The surface that the binder covered was a loop and the helices beside it, on a bacterial protein of the DUF2203 family. The loop offered exposed backbone and hydrophobic side chains, and the hydrophobic patch continued along a helix toward a group of charged residues.

The target sequence was: MSFRFDRHYTVAQAQALLPRVQQTLARLRELRKAINRFNSQVTRQFPLGFDLGGPALHRHIRRQLEWEDILRNLDDQCIIVRDLDRGLVDFPSLREGREVFLCWEEGEPQIAYWHDLDAGYAGRQPL

The starting design, an 80-residue minibinder, was: GMEETLERVRELVKLMEENPDDDEIMEKSLDEIIELAENAESKEELLEIVEIIMTSNVKVKNQEIPEKFLTKLIKVLAAR

The two are predicted to dock like this:
Amino acid sequence: MSFRFDRHYTVAQAQALLPRVQQTLARLRELRKAINRFNSQVTRQFPLGFDLGGPALHRHIRRQLEWEDILRNLDDQCIIVRDLDRGLVDFPSLREGREVFLCWEEGEPQIAYWHDLDAGYAGRQPL
Amino acid sequence: GMEETLERVRELVKLMEENPDDDEIMEKSLDEIIELAENAESKEELLEIVEIIMTSNVKVKNQEIPEKFLTKLIKVLAAR
């Protein structure tokens, strides 16, 4: 029988990652805010024309690339951000030989819940 | 190849730099650059295309043209 995910976390392993996951979520929110702010400004007129080689565009492109790199790194680690605003994150795990998710929402002090792969946040149960 | 693609991007940038008041040249050049970026064979090629634009001296007076270009470029970047 094959598993859906290539990586599985124990409770302790997922718990150890939470400080970095929190930093990652905060960075993703910062990037989204800055990207959205730039996009809202692109329609403004400039006296000498819009500078395609200027530092504002350079920063915007670098932010887009960082965003992509972060998402790729999360995907490579099988860390699933379900909702960026809520900070809802799932970690693949094994419970009695079967695949489940360890479920964490930012603000919770530790990994304390799990749910079946198809159940989602609403179906989570205490460890 | 990548070398051929980057040479074309540099040609288009130079054309735009030499024709700062020509909206048709700007729009056609930026549309071709987007097509090249969409067809980039690697992330490295895509990043080099972006770098050429970011170090250019192209200034576009008709604001609708860069708005359209950036919308498309962001979509290309997000897909990678």
């Amino acid at each position: 029988m094959s598993f859906r995910f290539d990586r599985h976390y124990t409770v302790a392993q997922a718990q150890a990652l939470l400080p970095r996951v929190q930093q990652t979520l905060a960075r993703l929110r910062e990037l989204r805010k800055a990207i959205n702010r730039f996009n809202s400004q692109v329609t403004r007129q400039f006296p000498l024309g819009f500078d395609l080689g200027g530092p504002a565009l350079h920063r915007h492109i670098r932010r887009q690339l960082e965003w992509e790199d972060i998402l790729r790194n999360l995907d490579d680690q099988c860390i699933i951000v379900r909702d960026l605003d809520r900070g809802l994150v799932d970690f693949p795990s094994l419970r009695e030989g079967r695949e489940v998710f360890l479920c964490w929402e930012e603000g919770e002090p530790q990994i304390a819940y799990w749910h079946d792969l198809d159940a989602g946040y609403a179906g989570r149960q205490p460890l | 190849g990548m070398e051929e693609t980057l040479e074309r991007v540099r040609e288009l940038v130079k054309l735009m730099e030499e024709n700062p008041d020509d909206d048709e040249i700007m729009e056609k050049s930026l549309d071709e650059i987007i097509e090249l970026a969409e067809n980039a064979e690697s992330k490295e090629e895509l990043l080099e295309i972006v770098e050429i634009i970011m170090t250019s001296n192209v200034k576009v007076k008709n604001q609708e043209i860069p708005e359209k270009f950036l919308t498309k470029l962001i979509k290309v970047l997000a897909a990678r």

Every structure here was predicted, and every verdict on binding was computed from those models rather than measured.

At the start, binder V58 and V60 made backbone hydrogen bonds with L52 and F50 in the target loop, and binder K59 formed a salt bridge with target D51. The binder's third and fourth helices lay against target L57, H58, I61, Q64 and L65. Each new design was made from the best so far, the working design, and compared with it. Mutations always refer to the binder.

The first design was S56Y/V60A, both in the binder's loop. S56 had only grazed target L52 and G53, while V60 had bonded to the backbone of F50 and rested on L52. The pair was disfavored by the calculation, and no reliable pose emerged. Tyrosine may have crowded the target loop, or alanine may have given up useful packing, but the two effects could not be separated.

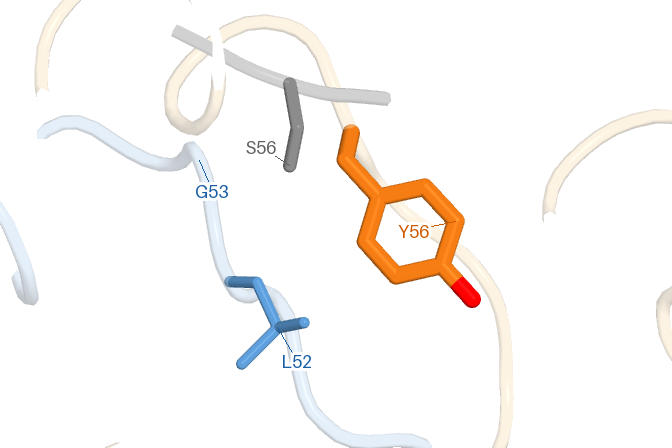
S56Y is shown near target L52 and G53, with the old side chain in gray, the new one in orange and target residues in blue. Dashes in these pictures mark polar contacts in a single prediction; the text follows the consensus of the predictions, so the two can differ.

Next came K61R/L70E. K61, in the loop, had brushed target G49, and L70, on the fourth helix, had packed against target F50 and L57. This design scored below the starting one and could not be placed with confidence. A carboxylate is costly to bury among hydrophobic side chains, which made L70E the likelier cause, though not an isolated one.

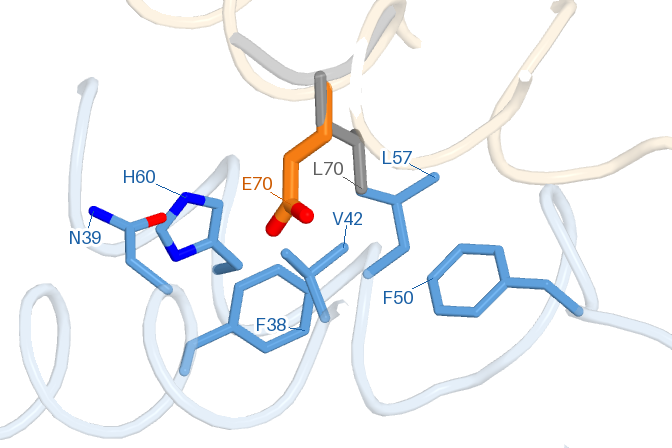
L70E is laid onto the earlier pose, near target F38, V42, F50 and L57.

L70K then put the opposite charge, on its own, at that same contact with target F50 and L57. It underperformed in silico, again without a dependable pose. Lysine has a long hydrocarbon stem, but its charged tip needs water or a polar partner, and this patch probably offered neither.

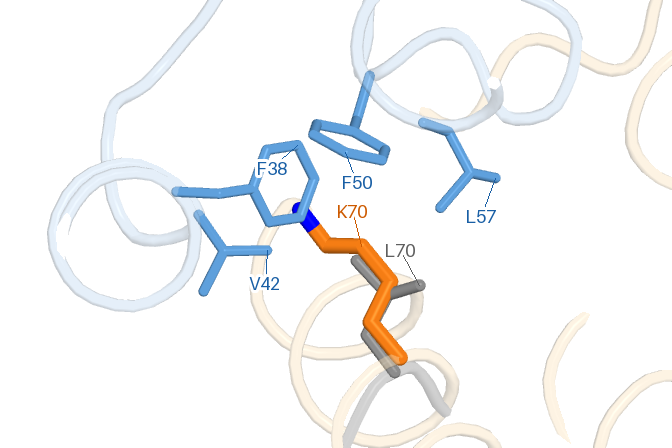
L70K is laid onto the earlier pose, among target F38, V42, F50 and L57.

Q63E exchanged an amide for an acid on the fourth helix, where the glutamine had lightly touched target T43 and F46. It was predicted to be tolerated, with no gain, although its pose was uncertain. A marginal contact may have had little to lose. The starting sequence remained the working design.

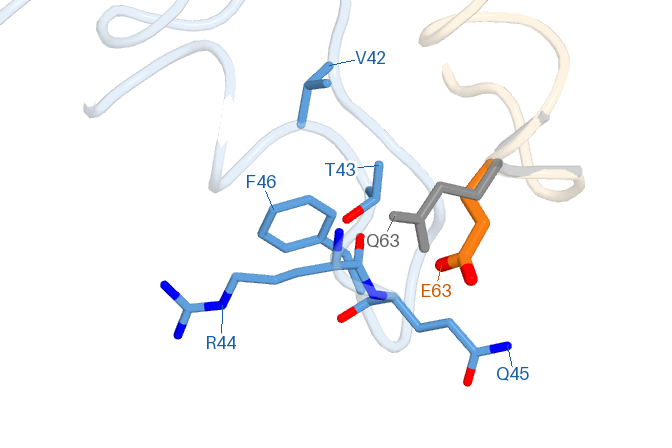
Q63E is laid onto the earlier pose, near target T43 and F46.

On the third helix, M54T shortened a side chain that had leaned on target H58 and I61. The calculation favored it. T54 packed against target L57 and H58, and its backbone formed a hydrogen bond with target G54, while binder F69 lost contact with target L52. Replacing methionine may have let the helix settle where the backbones could pair. M54T became the working design.

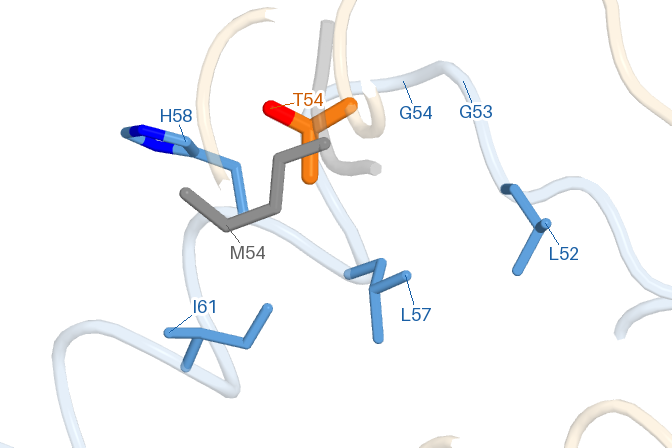
M54T is shown with target G54, L57, H58 and I61.

L70Y introduced a phenol ring where leucine now rested on target L57. It was predicted to be severely damaging, and no trustworthy pose was found. Both the ring's bulk and its polar hydroxyl may have been hard to accommodate in a space that suited leucine.

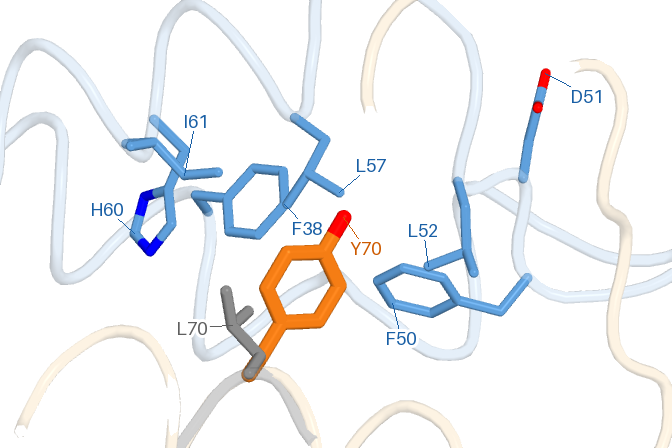
L70Y is laid onto the earlier pose, near target F50, L57 and I61.

L30Y/Q63N followed. L30, on the second helix, had packed on target L52, and Q63 in this working design had hydrogen-bonded to the backbone of target F46. The pair scored far below the working design and left the pose unresolved. Asparagine may have been too short to keep that bond, or tyrosine too large beside L52.

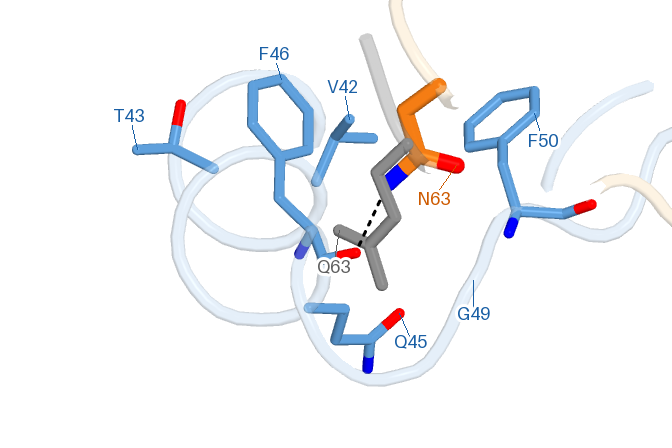
Q63N is shown near target T43, F46 and G49.

In E51L/L70F, the third-helix glutamate had only skimmed target H58, and the leucine had sat against target L57. These mutations were predicted to diminish binding sharply, with no convincing pose. Phenylalanine has no hydroxyl, so taken with L70Y the result hinted that the ring itself fitted poorly, although E51L could have contributed.

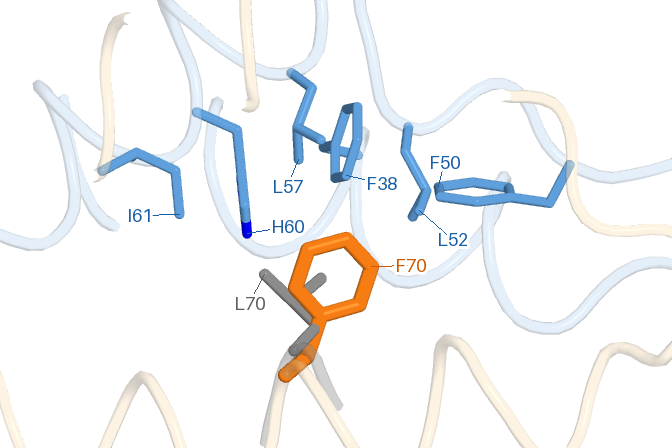
L70F is shown among target F38, F50, L57 and I61.

S56R/K59S moved a positive charge along the binder's loop. S56 had been in slight contact with target L52 and G53, and K59 had lain against target D51 and formed a salt bridge with it. The calculation strongly disfavored the combination and gave it no settled pose. Serine could not replace the salt bridge, and arginine may also have been too bulky at position 56.

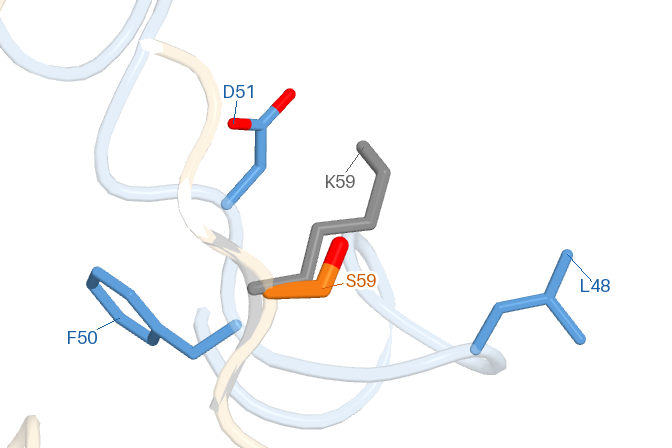
K59S is laid onto the earlier pose, near target L48, F50 and D51.

P66F placed an aromatic side chain early in the fourth helix, where proline had touched target F50. It outperformed the working design in silico by a wide margin. F66 reached target V42, F46, F50 and L52, apparently filling a hydrophobic hollow that proline had left largely open. Elsewhere, binder K59 gained contact with target G49 and binder I74 with target I61, while binder L30 drew away from target L52 and binder V50 from I61. The working design now carried M54T/P66F.

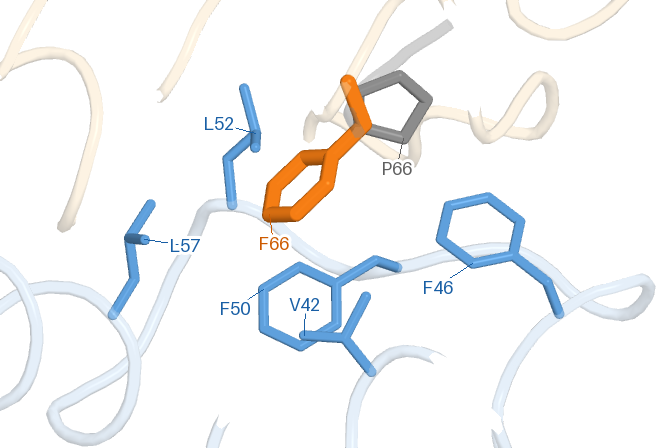
P66F is shown with target V42, F46, F50, L52 and L57.

Q63R/F69W enlarged two residues on the same helix. Q63 had been resting on target F46, and F69 had no consistent contact with the target. Together they were predicted to be advantageous. R63 hydrogen-bonded to target T43 and packed on T43 and F46, W69 reached target L52 and L57, and binder L70 picked up target I61. Greater reach plausibly helped at both sites, but neither mutation could be credited alone. Both joined the working design.

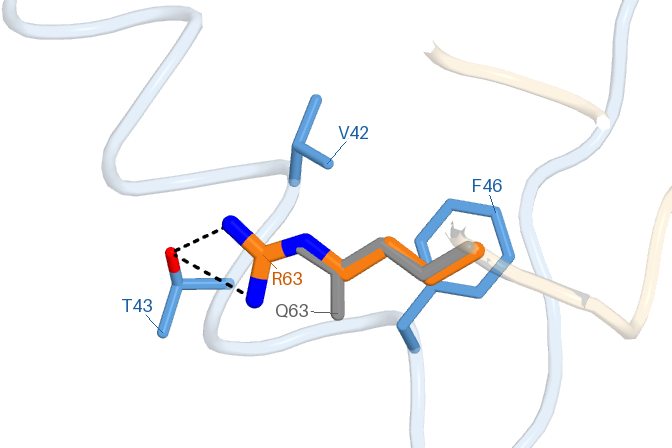
Q63R is shown with target V42, T43 and F46.

T54L revisited the threonine that bonded to the backbone of target G54 and packed on L57 and H58. The design scored level with the working design, and threonine stayed. Leucine kept all those contacts and added target I61. This suggested that the backbone's placement mattered more than threonine's hydroxyl or small size.

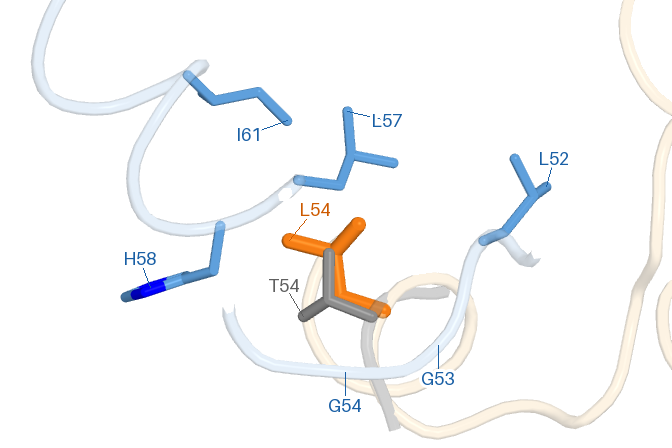
T54L is shown with target G54, L57, H58 and I61.

Near the binder's C-terminus, A78D added a charge where alanine had touched target E68 and bonded through its backbone to R72. The change was predicted to be neutral and was not kept. D78 formed a salt bridge with R72 but also sat against the negatively charged E68, so attraction and repulsion may have cancelled.

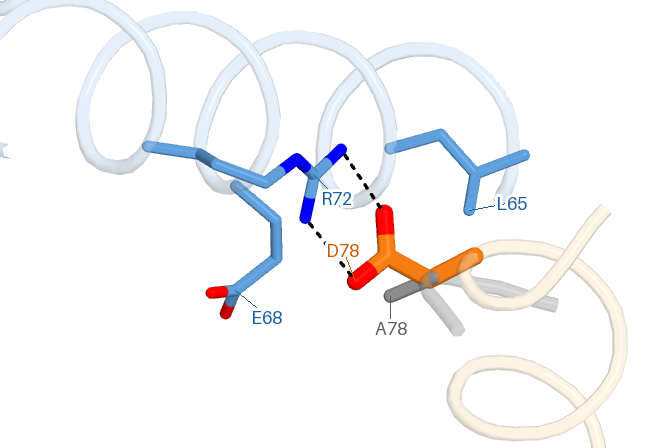
A78D is shown with target L65, E68 and R72.

I53F/R63Q enlarged a third-helix residue that had packed on target L52, and reverted the arginine that had engaged target T43 and F46. The pair underperformed in silico. F53 lay on target L57 and I61, while binder W69 lost L57 and binder L70 lost I61. Q63 kept only F46. The new ring may have displaced its neighbors, and the missing bond to T43 may have added to the cost.

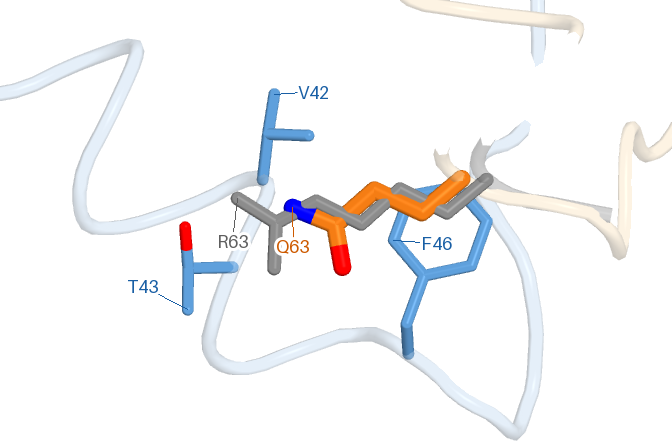
R63Q is shown with target V42, T43 and F46.

V60A was then tried alone, trimming the valine that packed on target L52 and paired with the backbone of F50. It was predicted to be tolerated, and the working design stood. A60 kept the hydrogen bond and touched target F46 in place of L52, so the backbone seemed to be what counted. That cast suspicion on S56Y in the first design, though the rest of the binder had since changed.

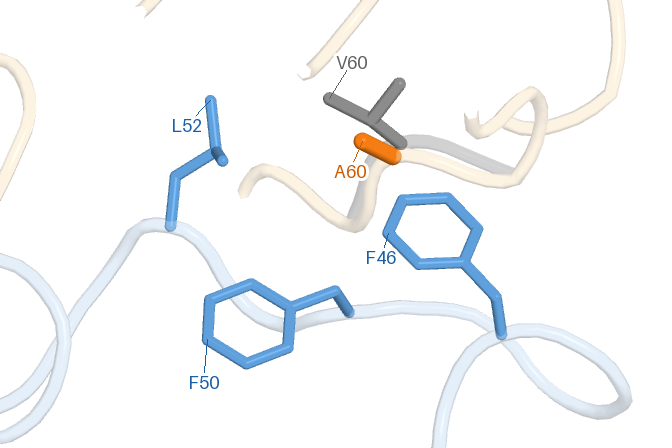
V60A is shown with target F46, F50 and L52.

N62D made an acid of a loop residue that had only grazed target F46. The calculation showed no real preference, and asparagine was retained. The aspartate was just as peripheral, and probably kept its charge in water.

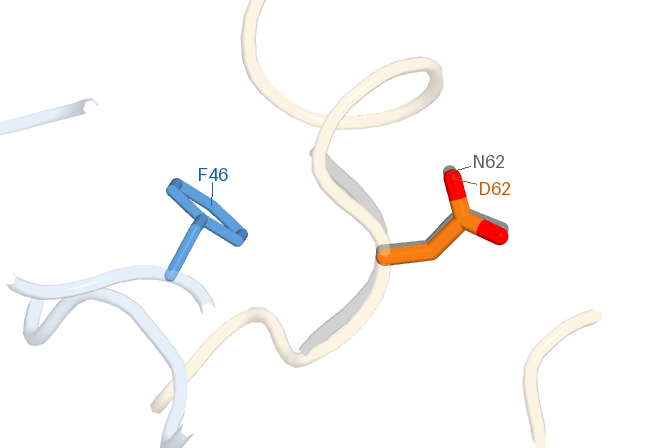
N62D is shown beside target F46.

L30Q/F66Y added polarity at two sites. L30 had by now only a faint contact with target L52, whereas F66 was surrounded by target V42, F46, F50, L52 and L57. The pair was predicted to be highly damaging. Q30 made no lasting contact, Y66 kept all its partners but L57, and binder W69 also lost L57. Burying a hydroxyl could have been costly, but so could putting glutamine in place of a leucine that may have supported the binder's fold.

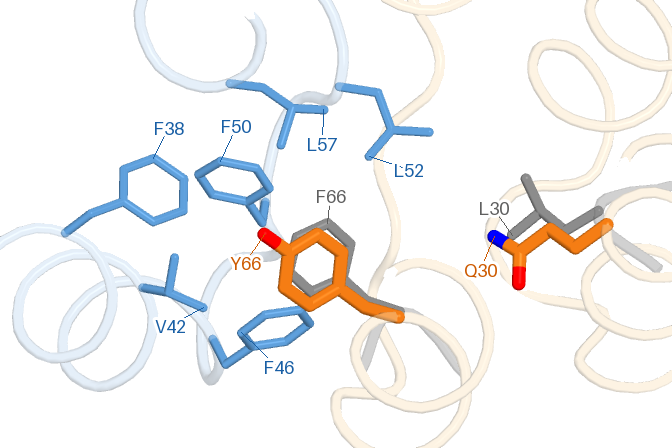
F66Y and L30Q are shown with target F38, V42, F46, F50, L52 and L57.

W69P replaced the tryptophan lying across target L52 and L57. It scored below the working design. Proline made no stable contact with the target, and although binder F66 gained target F38, that evidently did not compensate. The lost packing was one likely cause, and proline's tendency to disrupt a helix was another.

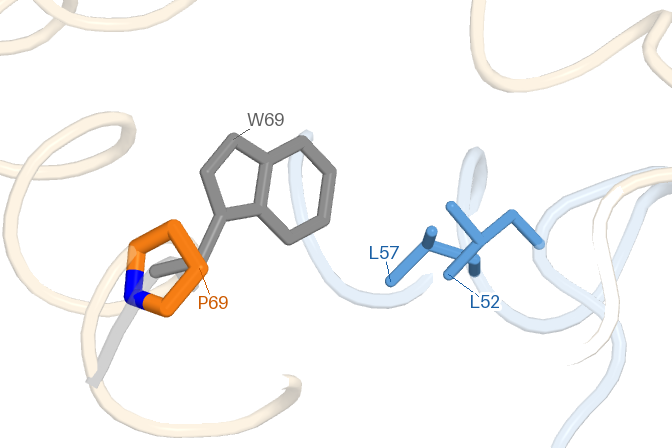
W69P is shown with target L52 and L57.

The best design overall was therefore M54T/Q63R/P66F/F69W, which scored far above the start and had a confidently predicted interface.

Its sequence was: GMEETLERVRELVKLMEENPDDDEIMEKSLDEIIELAENAESKEELLEIVEIITTSNVKVKNREIFEKWLTKLIKVLAAR

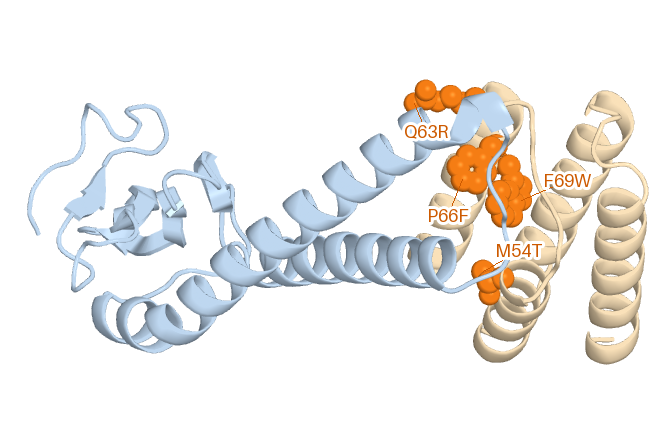
The final complex is shown with the target in pale blue, the binder in pale orange and the side chains that differ from the start as orange spheres.

What the predictions favored was backbone pairing along the target loop, with hydrophobic packing beside it. Binder positions 54, 58 and 60 bonded to the backbone of target G54, L52 and F50. Threonine or leucine served at 54, and valine or alanine at 60. The clearest single gain came from phenylalanine at 66, set among target V42, F46, F50, L52 and L57. Next to it, the models favored leucine at 70 and, as a pair, tryptophan at 69 over target L52 and L57 with arginine at 63 reaching target T43. Binder K59 supplied a positive charge for target D51, while binder I53, I74 and L77 packed on target L52, Q64 and L65.

The predictions argued against charged or aromatic residues at binder position 70 and against proline at 69. Less certainly, because these came in pairs, they argued against bulk at 53 or 56, loss of the lysine at 59, tyrosine at 66 and replacement of the leucine at 30. Acids at the rim, at 62 or 78, brought no predicted benefit.